The target is a GNAT family acetyltransferase from Bacillales.

Target sequence: MWPDRELDYIKLKDDEMGQHYGLFVSDQLVSVISLFIENNEAQFRKFATLAGQQGQGYGSQLLSYTIQQAKQAGVQRIYCNARTEKTGFYSKFGLLPTGDSFVRGGKSYVIMERVYAASSSTSHHDSSSEA

Starting nanobody, numbered sequentially rather than by an antibody scheme: QVKLQESGGGLVQPGGSLRLSCASSVPLEGDDYLGWYRQAPGKQRELVAGIYLPTSTRYADSVKGRFTISRDDAKNTVFLQMNSLTTEDTAVYYCNAAFPDGDDLLDYWGQGTQVTVSS

A model of the two together, with the target as the first chain:
Amino acid sequence: MWPDRELDYIKLKDDEMGQHYGLFVSDQLVSVISLFIENNEAQFRKFATLAGQQGQGYGSQLLSYTIQQAKQAGVQRIYCNARTEKTGFYSKFGLLPTGDSFVRGGKSYVIMERVYAASSSTSHHDSSSEA
Amino acid sequence: QVKLQESGGGLVQPGGSLRLSCASSVPLEGDDYLGWYRQAPGKQRELVAGIYLPTSTRYADSVKGRFTISRDDAKNTVFLQMNSLTTEDTAVYYCNAAFPDGDDLLDYWGQGTQVTVSS
């Protein structure tokens, strides 16, 4: 009840390097994310949620909002460097693992992406091969 | 392990000014989310001013034009300059800092400093 009435999605900063968003609940910052748009593609990074507030859906709400902002900006692809143990979370937003993975700082990552095509079917190669 | 220590509160007449300071025990860096909040008796704590990702600021409508948040990273300090104070600004003022750590935000609160505006 209270959280729905008091949720605010705020662009905290907009500079040459990216768009930075925060989710506020009752004036408290509970989740943050950075969105970087280049060449009709968006990467999100620095996605973090207040440690005492995880499991409340705030991260999901902010990510959904951020994806919507990227789509409104006209991007055709959104991606992130996902921790391998978090791929299930990002899959709920339509992101799929790529074949690209790496290790950094002792942690395993896979690049996850979602591609938006205005008229595309699920069989883009099938359309090409029909010729 | 992070400690925030406020100072600069006190009693002031309407129309007066105060400057609040918040010292951080750890370095302030460009990925920090810093703010001042206040809580009047019987009210919920509310945002007064925030400064995010070193330069972006946000103010409550009730303080716009009168209050200014700033930071001095060399001194690990956040400030709130409060001008043209009214009795409605009477509250305990709290410093808040949120630091990203992986997929967690770790937030910290000062103990608060009382501001009382009274004639």
């Amino acid at each position: 009840m209270w959280p729905d009435r008091e949720l605010d999605y705020i662009k905290l900063k907009d500079d040459e390097m990216g768009q930075h968003y925060g989710l506020f609940v009752s004036d408290q910052l509970v989740s943050v994310i950075s969105l970087f748009i280049e060449n009709n593609e968006a990467q999100f990074r620095k996605f973090a949620t207040l440690a005492g507030q995880q499991g409340q859906g705030y991260g999901s709400q902010l990510l959904s909002y951020t994806i919507q902002q990227a789509k409104q900006a006209g991007v055709q692809r959104i991606y992130c460097n996902a921790r391998t143990e978090k791929t299930g979370f990002y899959s709920k937003f339509g992101l799929l693992p790529t074949g690209d993975s790496f290790v950094r700082g002792g942690k395993s990552y896979v690049i996850m992406e979602r591609v938006y095509a205005a008229s595309s079917s699920t069989s883009h190669h099938d359309s090409s091969s029909e010729a | 392990q992070v400690k925030l220590q406020e100072s600069g509160g006190g009693l002031v007449q309407p129309g007066g000014s105060l400057r609040l300071s918040c010292a951080s025990s750890v370095p302030l860096e460009g990925d920090d989310y810093l703010g001042w909040y206040r809580q009047a008796p019987g009210k919920q704590r509310e945002l007064v001013a925030g400064i995010y990702l070193p330069t972006s600021t946000r103010y409550a409508d009730s303080v716009k034009g009168r209050f200014t948040i700033s930071r001095d990273d060399a001194k690990n300090t956040v400030f709130l300059q409060m001008n043209s104070l009214t009795t409605e600004d009477t509250a305990v003022y709290y410093c808040n800092a949120a630091f990203p750590d992986g997929d967690d935000l770790l937030d910290y609160w000062g103990q608060g400093t009382q501001v009382t505006v009274s004639s």

All structures and outcomes here are computed predictions, with nothing measured in a laboratory.

## Candidate 1

Y52→G/T55→V alters the binder's CDR2, where Y52 rests against target L12 and F24, and T55 grazes target K13. The modelled interaction gets far weaker, and the starting design remains the running best. The candidate cannot be placed reliably. Stripping a ring from a hydrophobic patch is the likelier cause, though the mutations are not separated.

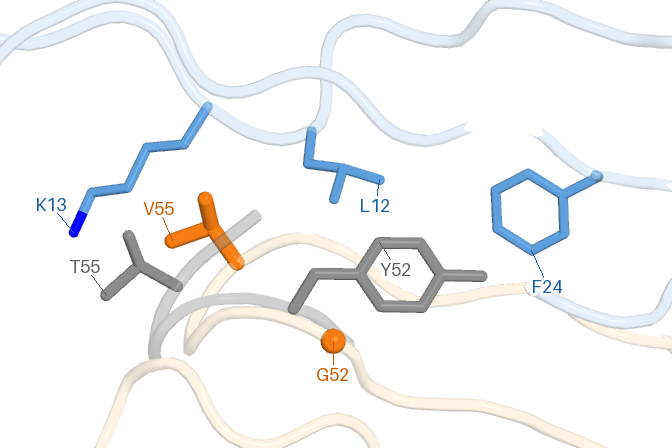
Y52→G/T55→V beside target L12, K13 and F24, with old side chains gray, new ones orange and target residues blue. Here and below, any dashes link polar atoms that lie close in one sampled model; the discussion ignores those that don't recur across predictions.

## Candidate 2

D103→M/L105→Y changes two CDR3 residues that pair with the backbone of target T49. Binder D103 also forms a salt bridge with target K86, while L105 nestles among target V32, A48, T49 and L50. A far weaker modelled interaction results, with no dependable binding geometry. Methionine gives up the charge, and tyrosine may be too large for the leucine's site.

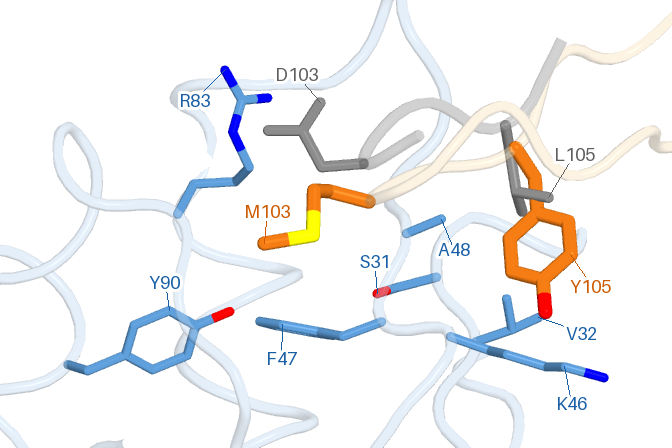
L105→Y/D103→M laid onto the earlier pose, near target V32, K46, F47 and A48.

## Candidate 3

P100→F/D104→T/D107→E also lies in CDR3. P100 has no lasting contact, D104 touches target A51 and hydrogen-bonds to target Q54, and D107 lies against target L50. The modelled interaction gets stronger, and all three mutations enter the running best.

F100 covers target V32, K46 and A48, T104 keeps its predecessor's contacts, and the longer E107 adds a hydrogen bond to target Q28. Binder D31 and R58 gain salt bridges to target K46 and D27 respectively, with R58 leaving target I10. Both nonpolar burial and the new polar contacts may contribute.

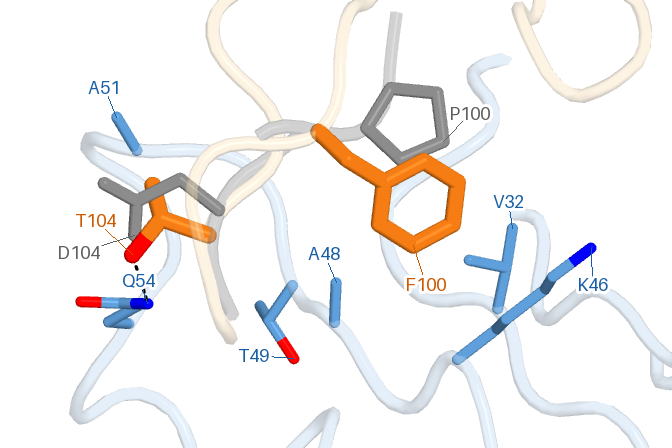
D104→T/P100→F with target V32, K46, A48, A51 and Q54.

## Candidate 4

Y33→F/F100→W exchanges aromatic residues. Y33, in CDR1, sits on target L12, L29 and V32, and F100 on target V32, K46 and A48. The modelled interaction weakens sharply, and no reliable complex emerges. Tryptophan may crowd its site, or the tyrosine hydroxyl may matter in a way its contacts do not reveal.

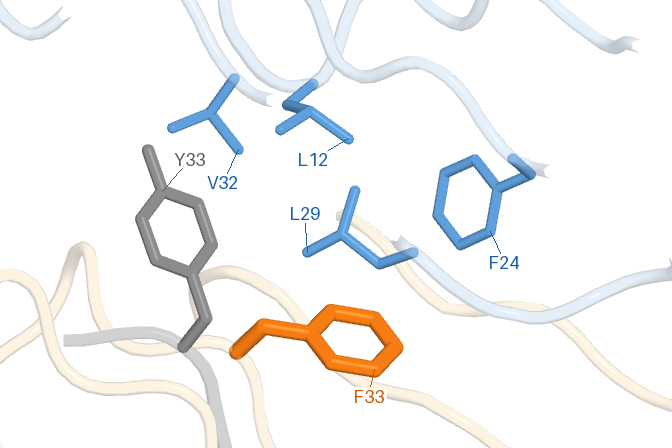
Y33→F among target L12, F24, L29 and V32.

## Candidate 5

G30→S/A98→L replaces a CDR1 glycine without steady contacts and a CDR3 alanine that just reaches target L50. The pair strengthens the modelled interaction and is carried forward.

S30 still has no steady partner, but L98 meets target L29, plausibly extending the hydrophobic contact beside binder Y33. Framework Y37 regains a hydrogen bond to the backbone of target D27, and binder R58 trades its salt bridge for a return to target I10.

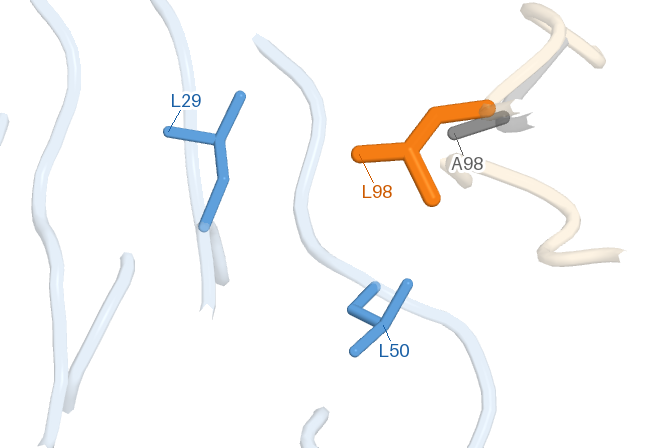
A98→L beside target L29 and L50.

## Candidate 6

Y52→F/L98→F removes a hydroxyl from the ring on target L12 and F24, and enlarges the residue on target L29. The modelled interaction becomes much weaker. F52 retains only target F24, while F98 touches target L29 and L50. Losing target L12 may be costly, or a rigid ring at 98 may fit poorly despite its wider reach.

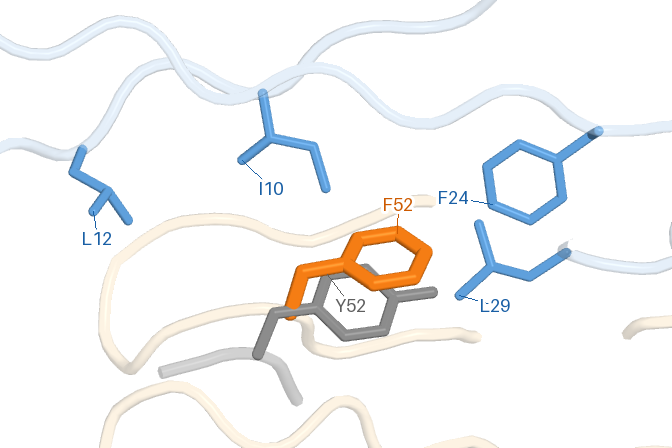
Y52→F with target I10, L12, F24 and L29.

## Candidate 7

Y33→T/Y52→I/D103→S replaces both tyrosines over the target's L12, F24, L29 and V32, along with the aspartate paired with target K86. The outcome is a far weaker modelled interaction.

I52 keeps both of its partners, but T33 reaches only target L29. S103 preserves the backbone pairing but loses the salt bridge and a bond to target Q54, and the framework lets go of target D27. Reduced hydrophobic coverage and lost polar contacts probably add up.

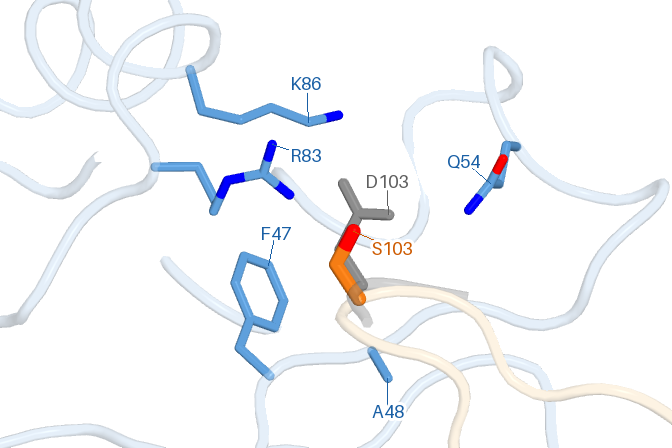
D103→S near target Q54, R83 and K86.

## Candidate 8

D31→Y/Y33→E/R58→W involves the salt bridge to target K46, the ring on target L12, L29 and V32, and the CDR2 contact with target I10. Again the modelled interaction is much weaker, and the binder's placement is uncertain. A carboxylate on hydrophobic ground is a likely liability, as is removing the lysine's charge partner.

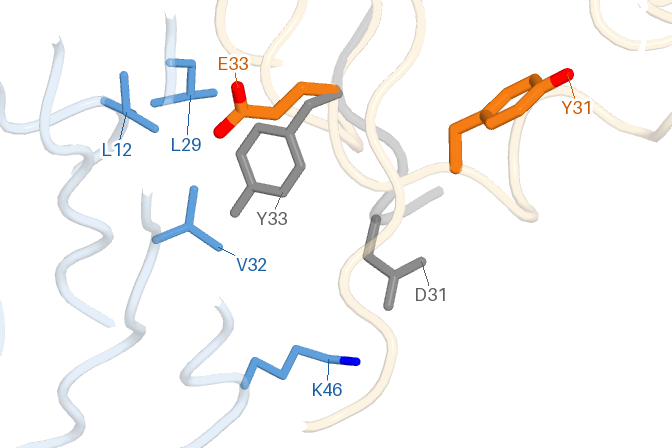
Y33→E/D31→Y laid onto the earlier pose, with target L12, L29, V32 and K46.

## Candidate 9

P54→E/L98→N/T104→Y spans CDR2 and CDR3. P54 brushes target K13, L98 contacts target L29, and T104 engages target A51 and Q54. The modelled interaction is essentially unchanged, so the running best stands.

E54 finds no steady partner, N98 only skims target L29 and L50, and Y104 leans on target A51 and Q54. Binder F100 loses target V32, and D103 its backbone bond to target T49. The contacts do not explain why these losses cost so little.

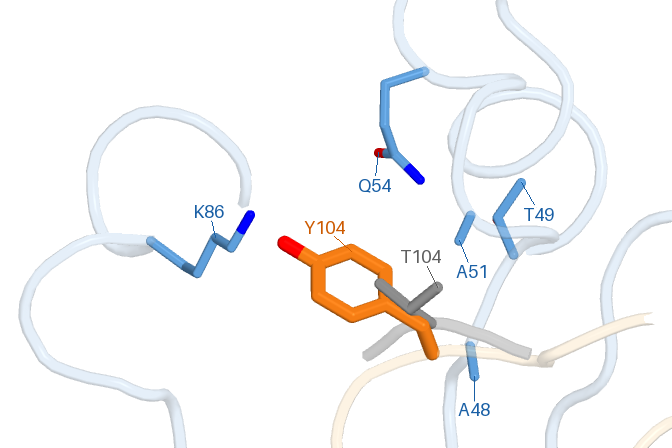
T104→Y beside target T49, A51 and Q54.

## Candidate 10

P54→E/F100→L combines the same mutation near target K13 with a smaller replacement for the ring on target V32, K46 and A48. This time the modelled interaction grows stronger, giving a new running best.

L100 holds target K46 and A48. E54 has no lasting contact, but neighbouring T55 now hydrogen-bonds to target K13. Leucine may fit more easily, or removing proline may let CDR2 adjust; neither mutation is tested alone.

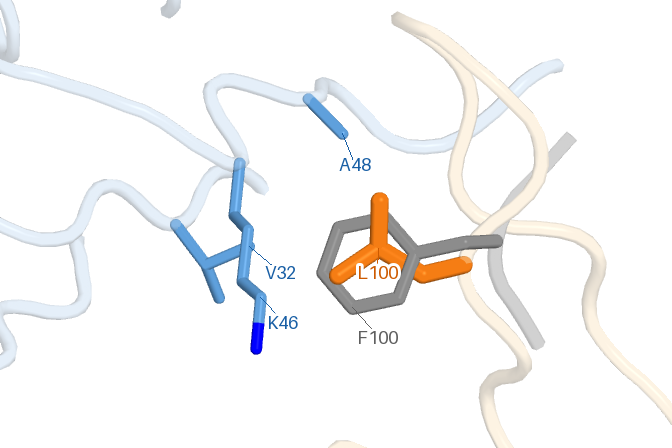
F100→L with target V32, K46 and A48.

## Candidate 11

In S56→E/R58→N/L105→P, the original serine hydrogen-bonds to the backbone of target L12, the arginine rests on target I10, and the leucine pairs with the backbone of target T49 and A51. The modelled interaction weakens greatly.

The binder docks differently, with E56 on target L12, N58 making only glancing contacts and P105 touching just target A48. Proline lacks an amide hydrogen, so disrupted backbone pairing is a plausible cause.

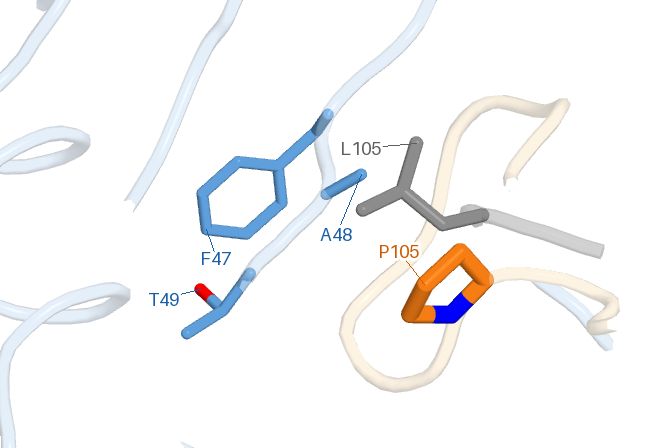
L105→P near target F47, A48 and T49, with the old binder laid onto the new pose.

## Candidate 12

L53→W/S56→Q enlarges two CDR2 residues. L53 lies against target K13 and H20, while S56 touches target K13 and bonds to the backbone of target L12. The modelled interaction gets weaker.

W53 keeps the old contacts and adds target K46, but Q56 makes no hydrogen bond. Binder T55 and L47 also lose their bonds to target K13 and D27 respectively. The added bulk apparently fails to repay these losses.

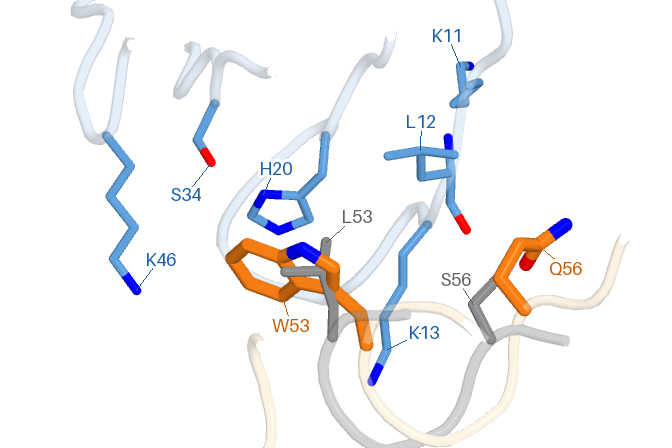
L53→W/S56→Q among target L12, K13, H20 and K46.

## Candidate 13

Y52→Q/L100→W changes the ring on target L12 and F24 and the leucine on target K46 and A48. A large drop in the modelled interaction follows. Q52 scarcely reaches target L12, and W100 trades target K46 for V32. Uncovering the hydrophobic patch probably hurts, although tryptophan at 100 also accompanies the loss in candidate 4.

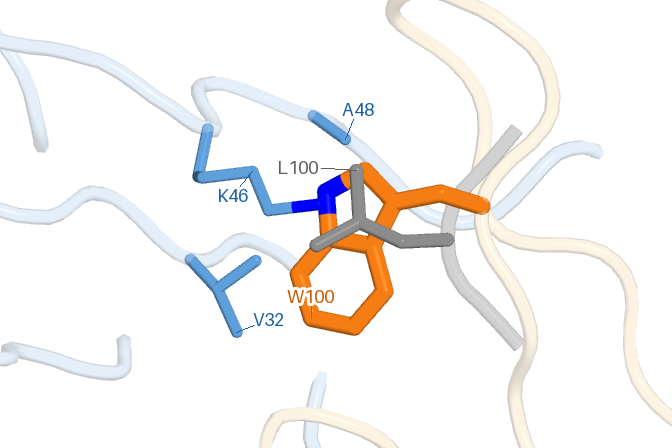
L100→W beside target V32, K46 and A48.

## Candidate 14

L53→R/T55→V replaces two residues that hydrogen-bond to target K13, L53 doing so through its backbone. The modelled interaction comes out weaker.

Both bonds disappear, though both residues still touch target K13. R53 gains a salt bridge to target D15 and a hydrogen bond to target H20, but approaches target K46. Repulsion between those positive charges may outweigh the gains.

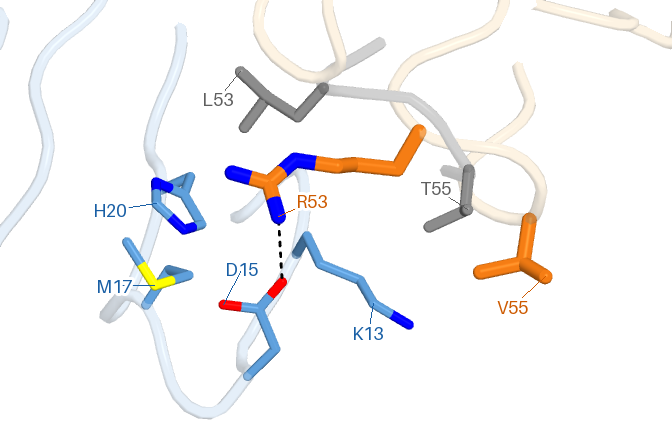
L53→R/T55→V with target K13, D15 and H20.

## Candidate 15

L53→D/T55→E/S56→W changes three CDR2 residues that contact target K13. The modelled interaction stays about level, and the mutations are not kept.

D53 forms a salt bridge with target K13, E55 has no steady contact, and W56 spreads across target I10, L12 and F24. Complementary charge and added hydrophobic burial may offset the hydrogen bonds lost at all three positions.

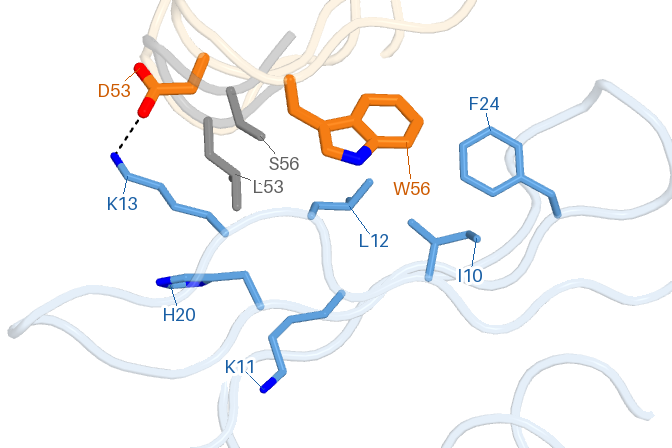
S56→W/L53→D beside target I10, L12, K13 and F24.

## What the predictions favor

The best design overall is candidate 10, carrying G30→S/P54→E/A98→L/P100→L/D104→T/D107→E. Its interface is confidently predicted, and its modelled interaction is far stronger than that of the starting design.

Final sequence: QVKLQESGGGLVQPGGSLRLSCASSVPLESDDYLGWYRQAPGKQRELVAGIYLETSTRYADSVKGRFTISRDDAKNTVFLQMNSLTTEDTAVYYCNALFLDGDTLLEYWGQGTQVTVSS

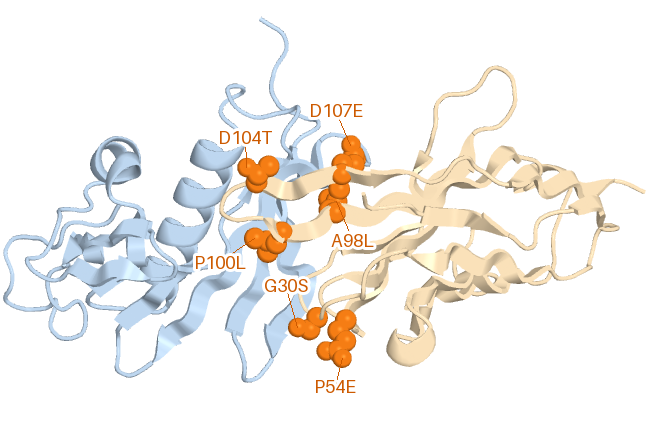
The final complex, with the target pale blue, the binder pale orange and side chains that differ from the start as orange spheres.

The predictions favor a binder that covers the hydrophobic faces of the target's strands. Binder Y33 and Y52 lie over target L12, F24, L29 and V32, and every candidate replacing either fares far worse, even with phenylalanine. Leucine suits binder positions 98, 100 and 105, the last also pairing with the backbone of target T49 and A51.

Around this core, the favored design sets acidic D31 and D103 against target K46 and K86. Binder Y37, T55, S56, T104 and E107 hydrogen-bond to target D27, K13, L12, Q54 and Q28 respectively. Binder positions 53 to 56, 98 and 104 tolerate some combinations of changes.

The predictions argue against tryptophan at 100, phenylalanine at 98, tyrosine or proline at 105, arginine or tryptophan at 53, and loss of the acid at 103. Because mutations always come in groups, each of these preferences remains an inference.